# Designing a minibinder against a Sigma-70-like protein

Our target is a Sigma-70-like protein from Pseudonocardia.

Here is its sequence: MTSTYFVTAHRWERGWELHIADAADQEVGVTQCRTLGGAEAMVRDYLALDDRDGNAPLEIRPVFDPAVQEQVTASRARIRAAQLEQEAAAKESRAAVARLDELGLSGTEIAQVLQLSKQRVSDLRKASR

And here is the minibinder we start from: MSEWTRRAIKFASRALIKKKGGREFTEEDVEKIESFLERNGFYDFTADDIWEEYRAAAEEYRA

Co-folded model of the target and the binder:
Amino acid sequence: MTSTYFVTAHRWERGWELHIADAADQEVGVTQCRTLGGAEAMVRDYLALDDRDGNAPLEIRPVFDPAVQEQVTASRARIRAAQLEQEAAAKESRAAVARLDELGLSGTEIAQVLQLSKQRVSDLRKASR
Amino acid sequence: MSEWTRRAIKFASRALIKKKGGREFTEEDVEKIESFLERNGFYDFTADDIWEEYRAAAEEYRA
């Protein structure tokens, strides 16, 4: 039976200080890496050096002070919201083109009403037909 | 030797000192630390650098 090790990476002088804990949240040790991409290898080698299971599952996450963490979280949430809004706008545009097409508007008229290019309207009409 | 390499030696020495229960490093222990450093991309050190950091780690272990 293999227990997971939990690693928090703390920003330090343009690299990362890696704090390793076992499943009981007891500190195993500290090591470091230059980039987060190198953290897994460094932790595995450290665990092996400390006579522990260097092949155990690892959960590695960066940790920032609260203000930075809130900013990161908010930025990621904003990015996800923008992506969803873009998807929603695309869906609404397809529906609007289809509706105006049902009313008999030409592609040129649809482009003018929706403030889209004629090419975009053409693409959207193909998707609805 | 860079600060990054010094810290890598320090942390590896702490792990090994703990494993040895505070006993003295041997040449084999130094070789283990050298291998650990090299696998992880550190090459700007000497064996003397490792011995120096070992003494510091041993003092910390006993404190």

Every structure and binding outcome here is a computed prediction, not a laboratory measurement.

## 1. Binder Trp4 and Arg39

We begin by changing tryptophan 4 to glutamate in the binder's first helix, and arginine 39 to lysine in its second. The starting design cannot be placed reliably on the target, so we cannot say what either residue touches.

Predicted binding is weaker, and the starting design remains our parent, the design we build on. The mutant's placement is uncertain too. Losing a large aromatic side chain may be costly, but we have no contacts to support that.

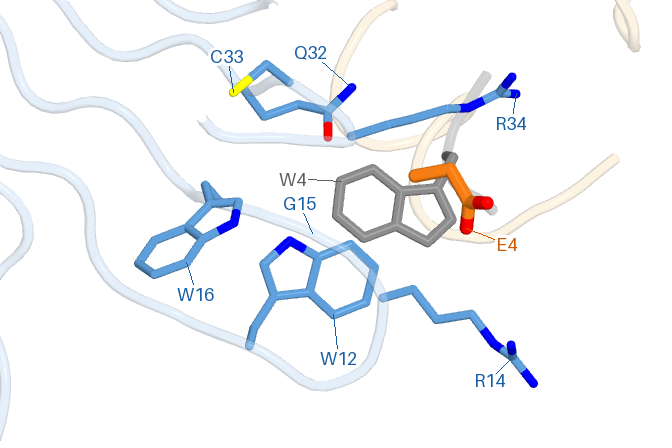
Binder tryptophan 4 to glutamate, with the old side chain gray, the new one orange, and target residues including Trp12, Gln32 and Arg34 blue. Throughout, dashed lines are the polar contacts of just the one model drawn; only those that persist from model to model count as bonds in the text.

## 2. Binder Arg39 and Asn40

Now we pair arginine 39 to lysine with asparagine 40 to histidine, its neighbor on the second helix. Again, the parent offers no dependable contacts.

Predicted affinity rises, and both changes are carried forward. We can now see an interface: Lys39 forms a salt bridge with target Asp45, while His40 hydrogen-bonds to that aspartate and rests against target Ala41 and Met42. A positive charge and a hydrogen-bonding ring plausibly suit an acid beside a nonpolar patch, though we cannot divide the credit.

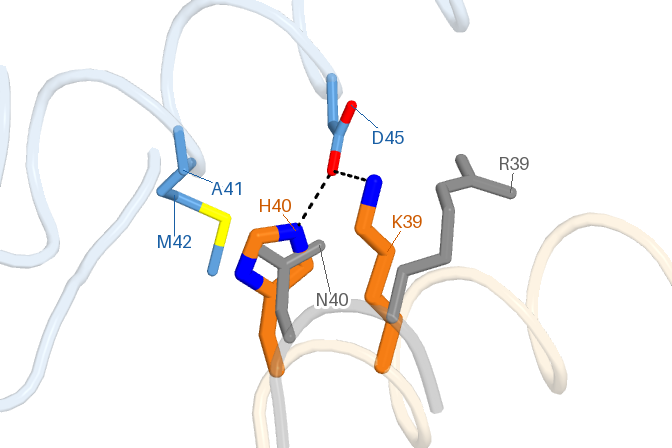
Binder asparagine 40 to histidine and arginine 39 to lysine, with target Ala41, Met42 and Asp45.

## 3. Binder Lys19 and Phe42

Next come lysine 19 to glutamine and phenylalanine 42 to tyrosine. Lys19, on the first helix, lies against target Asp51, and Phe42, in a loop, leans on target Gln32.

Predicted binding is far stronger, so this mutant becomes the parent. Gln19 touches target Asp50 as well as Asp51, and Tyr42 hydrogen-bonds to target Gln32, while binder Ala8 eases away from that glutamine. Giving the amide a hydroxyl partner is an attractive explanation, but the change at position 19 could matter as much.

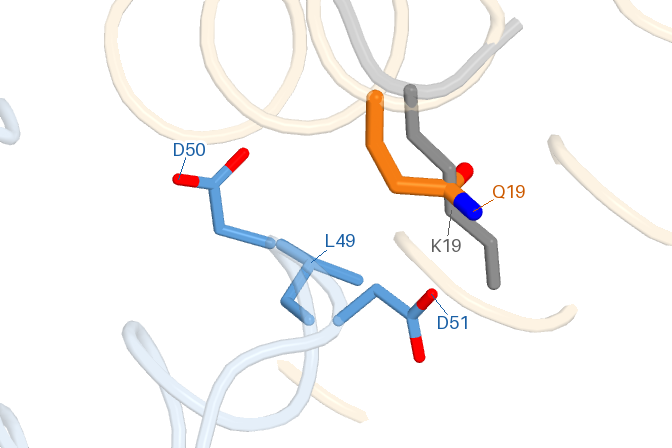
Binder lysine 19 to glutamine, with target Leu49, Asp50 and Asp51.

## 4. Binder Arg7

Consider arginine 7 to glycine. From the first helix, this arginine lies against target Trp12, forms a salt bridge with target Glu17 and hydrogen-bonds to target Gln32.

Predicted affinity falls sharply, and we keep the parent. Gly7 only grazes Gln32. Binder Ala8 gains packing and a backbone hydrogen bond there, while binder Phe36 loses target Leu49. The likely cost is the arginine's combination of reach, charge and hydrogen bonding, and glycine may also loosen the helix.

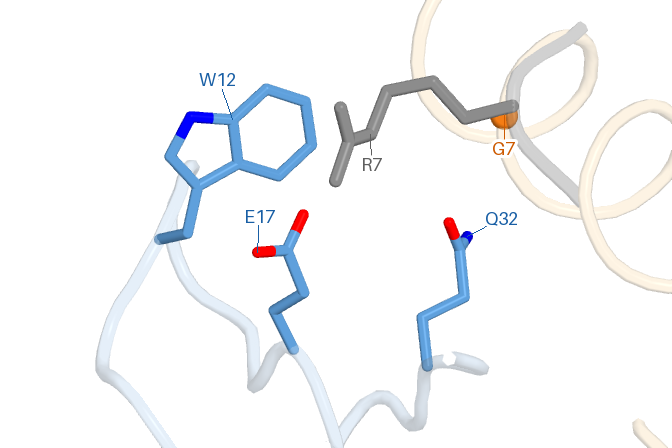
Binder arginine 7 to glycine, with target Trp12, Glu17 and Gln32.

## 5. Binder Phe11

One helical turn along, we change phenylalanine 11 to tyrosine. The parent's ring covers Val30, Thr31 and Gln32 on a target strand.

Predicted binding is essentially unchanged, so phenylalanine stays. The tyrosine hydrogen-bonds to target Glu27 and touches target Val28, Gly29, Val30 and Tyr46. It seems to trade the old contacts for others of similar worth, so a new hydrogen bond need not be a net gain.

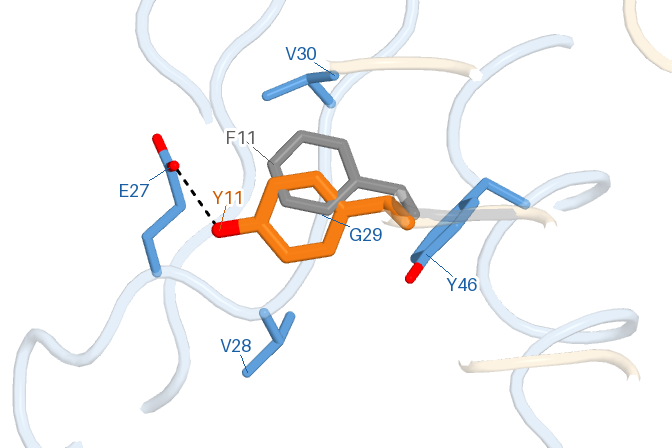
Binder phenylalanine 11 to tyrosine, with the old binder laid onto the new pose beside target Glu27, Val28, Gly29, Val30 and Tyr46.

## 6. Binder Ala8 and Phe11

This mutant combines alanine 8 to isoleucine with phenylalanine 11 to valine, both on the first helix. Ala8 hardly reaches target Gln32, whereas Phe11 spans target Val30 through Gln32.

The pair is expected to hurt, and we leave it behind. Ile8 reaches target Gln32 and Met42. Val11 touches target Thr31 and Tyr46 but gives up Val30 and Gln32, and binder Phe36 loses Tyr46. Valine may be too small to replace the ring, although neither change is tested alone.

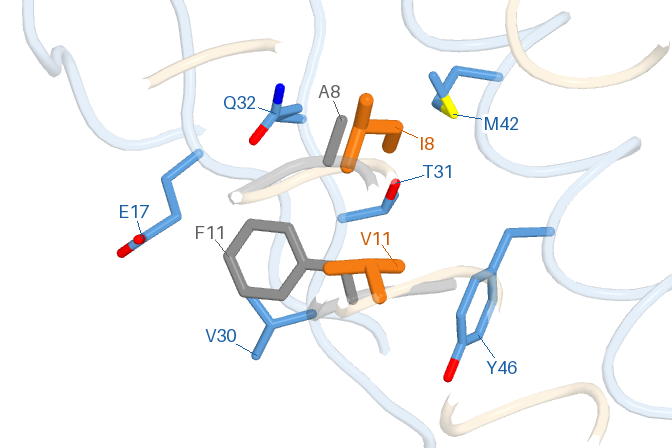
Binder phenylalanine 11 to valine and alanine 8 to isoleucine, with target residues including Val30, Thr31, Gln32, Met42 and Tyr46.

## 7. Binder His40

What about histidine 40 to aspartate? Recall that the histidine sits against target Ala41 and Met42 and hydrogen-bonds to target Asp45.

Predicted binding is much weaker, and histidine stays. Asp40 still touches Met42, but the hydrogen bond is gone and its negative charge sits close to Asp45. That repulsion probably contributes to the loss. New contacts elsewhere do not compensate: binder Phe11 meets target Glu17, binder Leu16 meets target Leu49, and binder Gln19 hydrogen-bonds to target Asp50.

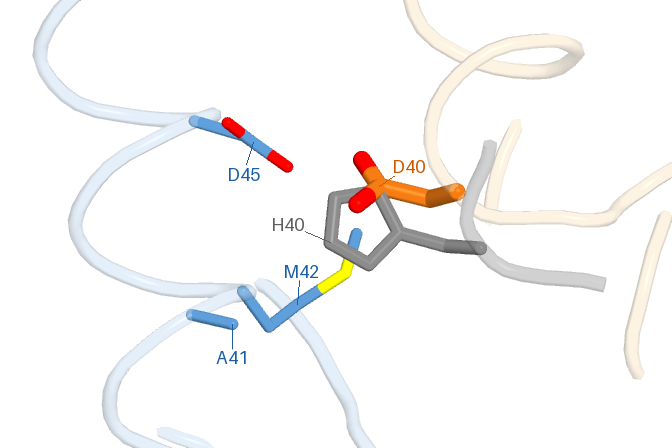
Binder histidine 40 to aspartate, with target Ala41, Met42 and Asp45.

## 8. Binder Arg7 and Tyr42

Here we change arginine 7 to methionine and tyrosine 42 to histidine. Both parent residues hydrogen-bond to target Gln32, and the arginine also engages target Trp12 and Glu17.

There is a large drop in predicted affinity, so neither is kept. Met7 holds on to Trp12 alone, and His42 just brushes Gln32, although binder Phe11 picks up Glu17. The missing salt bridge and hydrogen bonds are the likely reason, with either change possibly responsible.

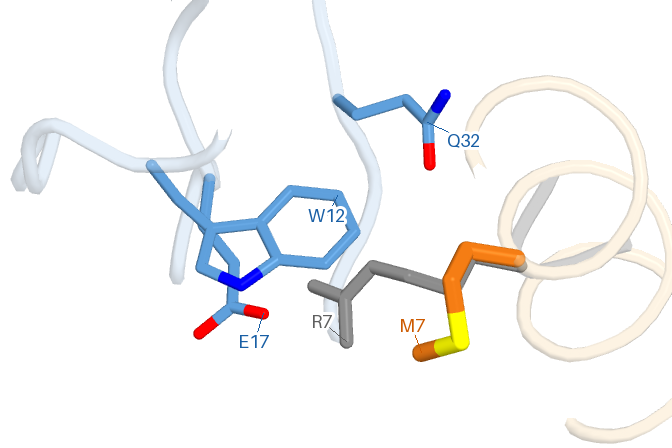
Binder arginine 7 to methionine, with target Trp12, Glu17 and Gln32.

## 9. Binder Lys32 and His40

On the second helix, we take lysine 32 to phenylalanine and histidine 40 to glutamate. Lys32 rests on target Leu49, and His40 on target Ala41, Met42 and Asp45.

Together they are expected to hurt badly, and the parent stands. The mutant has no trustworthy placement, so we cannot read its contacts. Another acid near Asp45 would fit what we saw with aspartate, but the phenylalanine may contribute.

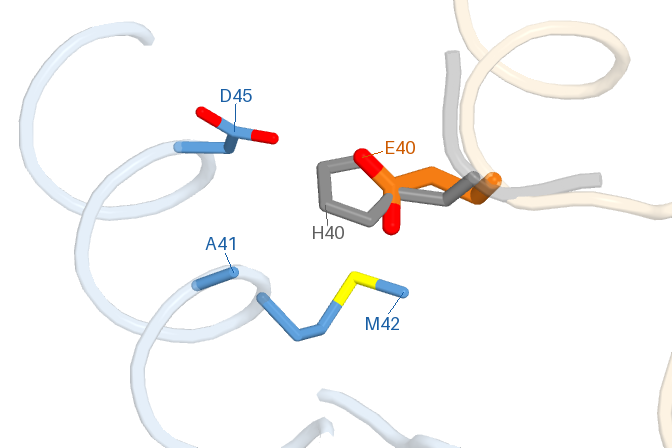
Binder histidine 40 to glutamate, with target Ala41, Met42 and Asp45.

## 10. Binder Arg7 and His40

Now take arginine 7 to asparagine and histidine 40 to asparagine. In the parent, the first engages target Trp12, Glu17 and Gln32, and the second target Ala41, Met42 and Asp45.

Predicted affinity falls steeply, and we keep neither. Asn7 loses the salt bridge and only skims Trp12 and Gln32. Asn40 retains Met42 and the hydrogen bond to Asp45 but loses Ala41, while binder Leu16 gains target Leu49. Asparagine looks too short, and lacks the charge, to replace arginine, though reduced packing at position 40 may also count.

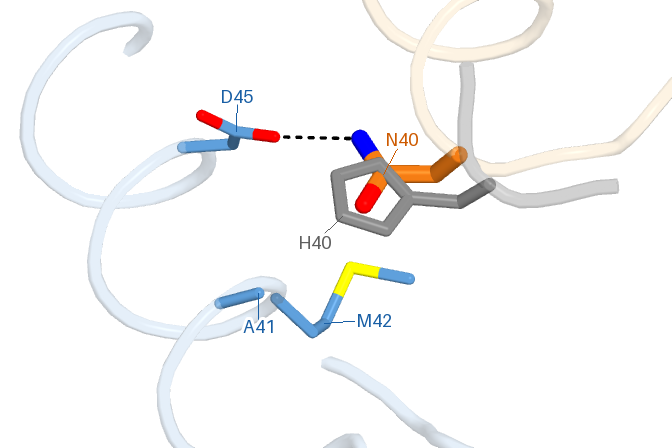
Binder histidine 40 to asparagine, with target Ala41, Met42 and Asp45.

## 11. Binder Phe36 and Lys39

We turn to phenylalanine 36 to leucine, with lysine 39 to leucine. From the second helix, Phe36 lies across Met42, Asp45, Tyr46 and Leu49 of a target helix, and Lys39 pairs with that Asp45.

This mutant is predicted to bind far more weakly, so we set it aside. Leu36 loses Tyr46 and Leu49, Leu39 scarcely meets Asp45, and binder His40 stops packing against that aspartate. Binder Phe11 and Leu16 gain target Glu17 and Leu49, respectively. Both the smaller nonpolar surface and the lost charge are plausible costs.

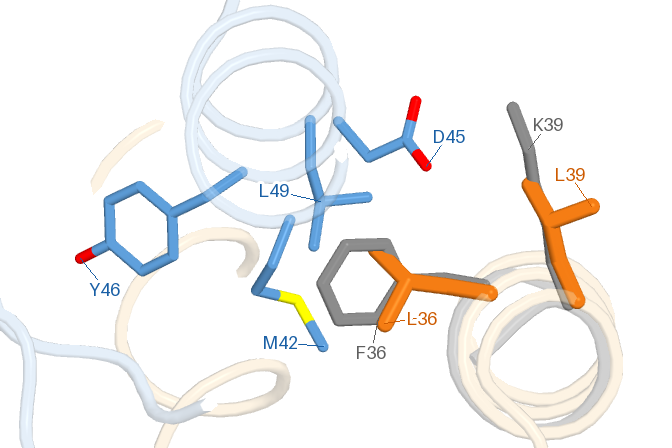
Binder phenylalanine 36 to leucine and lysine 39 to leucine, with target Met42, Asp45, Tyr46 and Leu49.

## 12. Binder Ala8 and Lys39

The next pair is alanine 8 to histidine and lysine 39 to asparagine. Ala8 makes only glancing contact with target Gln32, while Lys39 has its salt bridge to target Asp45.

Predicted binding weakens greatly, and the parent stays. The binder's position is now uncertain, leaving no contacts to explain why. Removing the charge at position 39 is again a suspect, but histidine might also fit poorly at position 8.

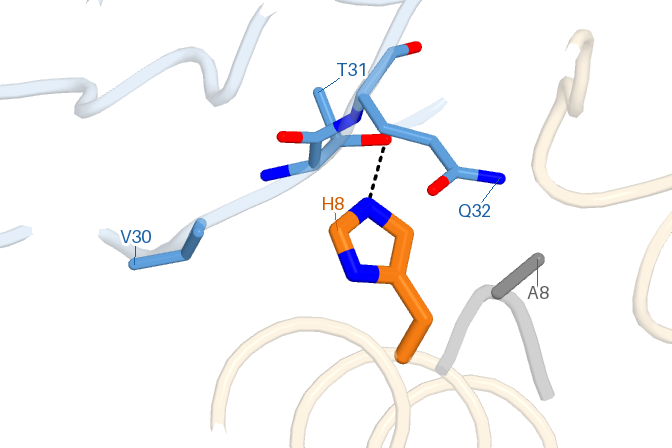
Binder alanine 8 to histidine, with target Val30, Thr31 and Gln32.

## 13. Binder Lys32

Let's change lysine 32 to leucine. The lysine, on the second helix, lies against target Leu49.

Predicted affinity holds about level, and we retain lysine. Leu32 makes only faint contact with Leu49. Since loosening this contact costs nothing evident, it is probably peripheral.

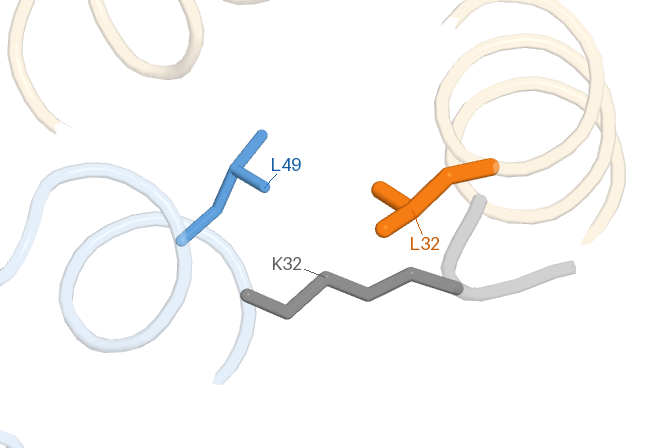
Binder lysine 32 to leucine, with target Leu49.

## 14. Binder Arg7 and Leu16

On the first helix, we try arginine 7 to phenylalanine and leucine 16 to phenylalanine. Arg7 links target Trp12, Glu17 and Gln32, while Leu16 just reaches target Leu49.

The changes are expected to hurt a great deal, and both are dropped. No reliable arrangement of the complex emerges. Phenylalanine cannot supply arginine's polar interactions, which fits the other replacements at position 7, but we cannot exclude a cost at position 16.

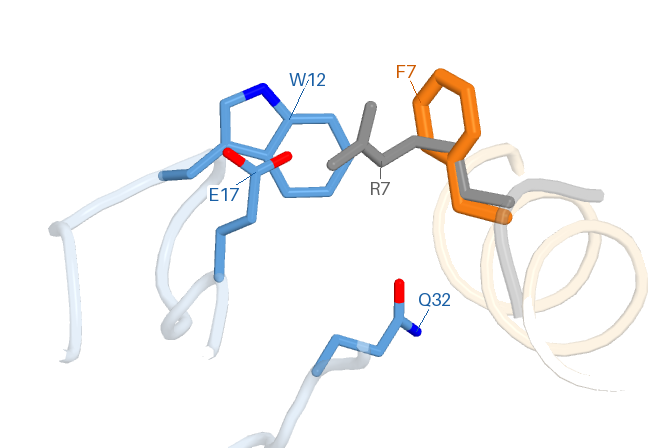
Binder arginine 7 to phenylalanine, with target Trp12, Glu17 and Gln32.

## 15. Binder Ala8

Now we change alanine 8 to leucine. The small alanine on the first helix is only just in touch with target Gln32.

Predicted binding is stronger, and this becomes our parent. Leu8 settles against target Gln32 and Met42, probably filling space that alanine leaves open. Isoleucine reached the same residues in mutant 6, which points toward Val11 as the problem there, although isoleucine's branching near the backbone could also suit this helix less well.

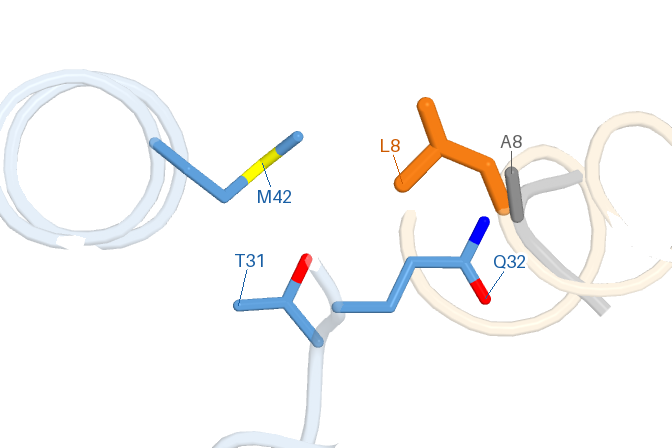
Binder alanine 8 to leucine, with target Thr31, Gln32 and Met42.

## 16. Binder Arg14

Arginine 14 to aspartate reverses a charge on the first helix. The arginine has no persistent contact with the target.

The prediction is for much the same binding, so arginine stays. Asp14 finds no regular partner either. Compare position 40: an added acid seems to matter when it faces a target acid, and much less when it stays clear of the target.

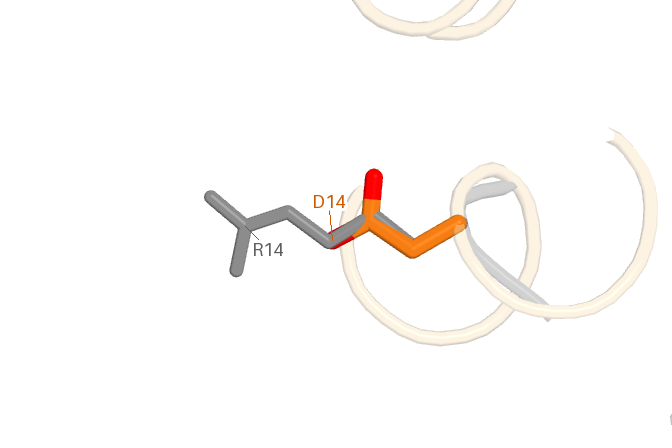
Binder arginine 14 to aspartate, with no target residue near enough to be drawn.

## 17. Binder Glu34 and Asp48

Here we change glutamate 34 to alanine on the second helix and aspartate 48 to glutamate on the third. Neither parent residue consistently touches the target.

Predicted affinity hardly moves, and the parent is retained. The new residues also stay out of the interface, which likely explains the tolerance.

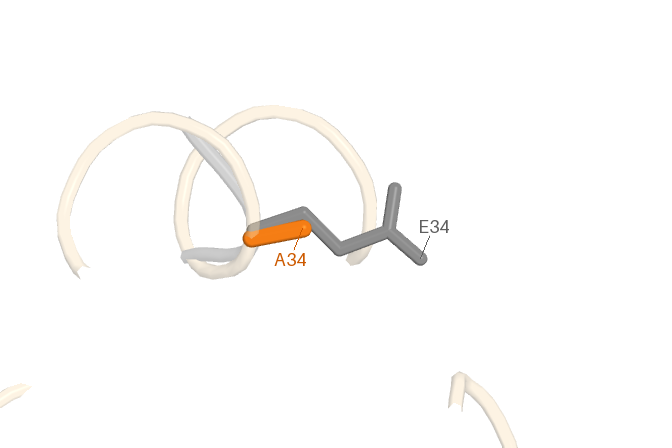
Binder glutamate 34 to alanine, with no target residue close enough to show.

## What this target wants from a binder

Our best design is mutant 15, whose predicted binding is far stronger than the start's, with a confidently modelled interface. It carries alanine 8 to leucine, lysine 19 to glutamine, arginine 39 to lysine, asparagine 40 to histidine and phenylalanine 42 to tyrosine.

Here is its sequence: MSEWTRRLIKFASRALIKQKGGREFTEEDVEKIESFLEKHGYYDFTADDIWEEYRAAAEEYRA

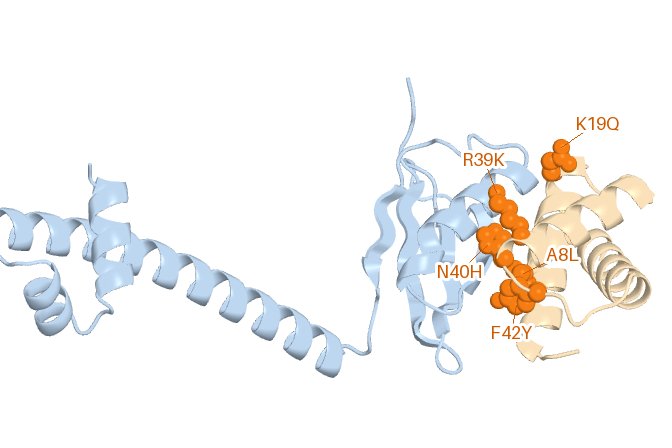
The whole final complex, with the target pale blue, the binder pale orange and the side chains that differ from the start as orange spheres.

Against the target's strands, the predictions favor arginine at binder position 7, joining target Trp12, Glu17 and Gln32. They favor leucine at 8, reaching target Gln32 and Met42, and apparently an aromatic ring at 11, where phenylalanine and tyrosine do about equally well. Binder Trp4 spreads across the target around Trp12 and Gln32 through Arg34, though it is never changed alone.

Against the target's helix, they favor a broad nonpolar ring at binder position 36, with lysine at 39 and histidine at 40 addressing target Asp45. Binder Gln19, beside target Asp50 and Asp51, and binder Tyr42, hydrogen-bonded to target Gln32, are favored together. Much of this evidence comes from paired changes, so individual contributions remain uncertain.

Binder positions 14, 32, 34 and 48 each tolerate a substitution. What the predictions advise against is replacing binder Arg7, putting an acid beside target Asp45 and, more tentatively, removing the charge at binder position 39 or shrinking the aromatic side chains at 4, 11 and 36.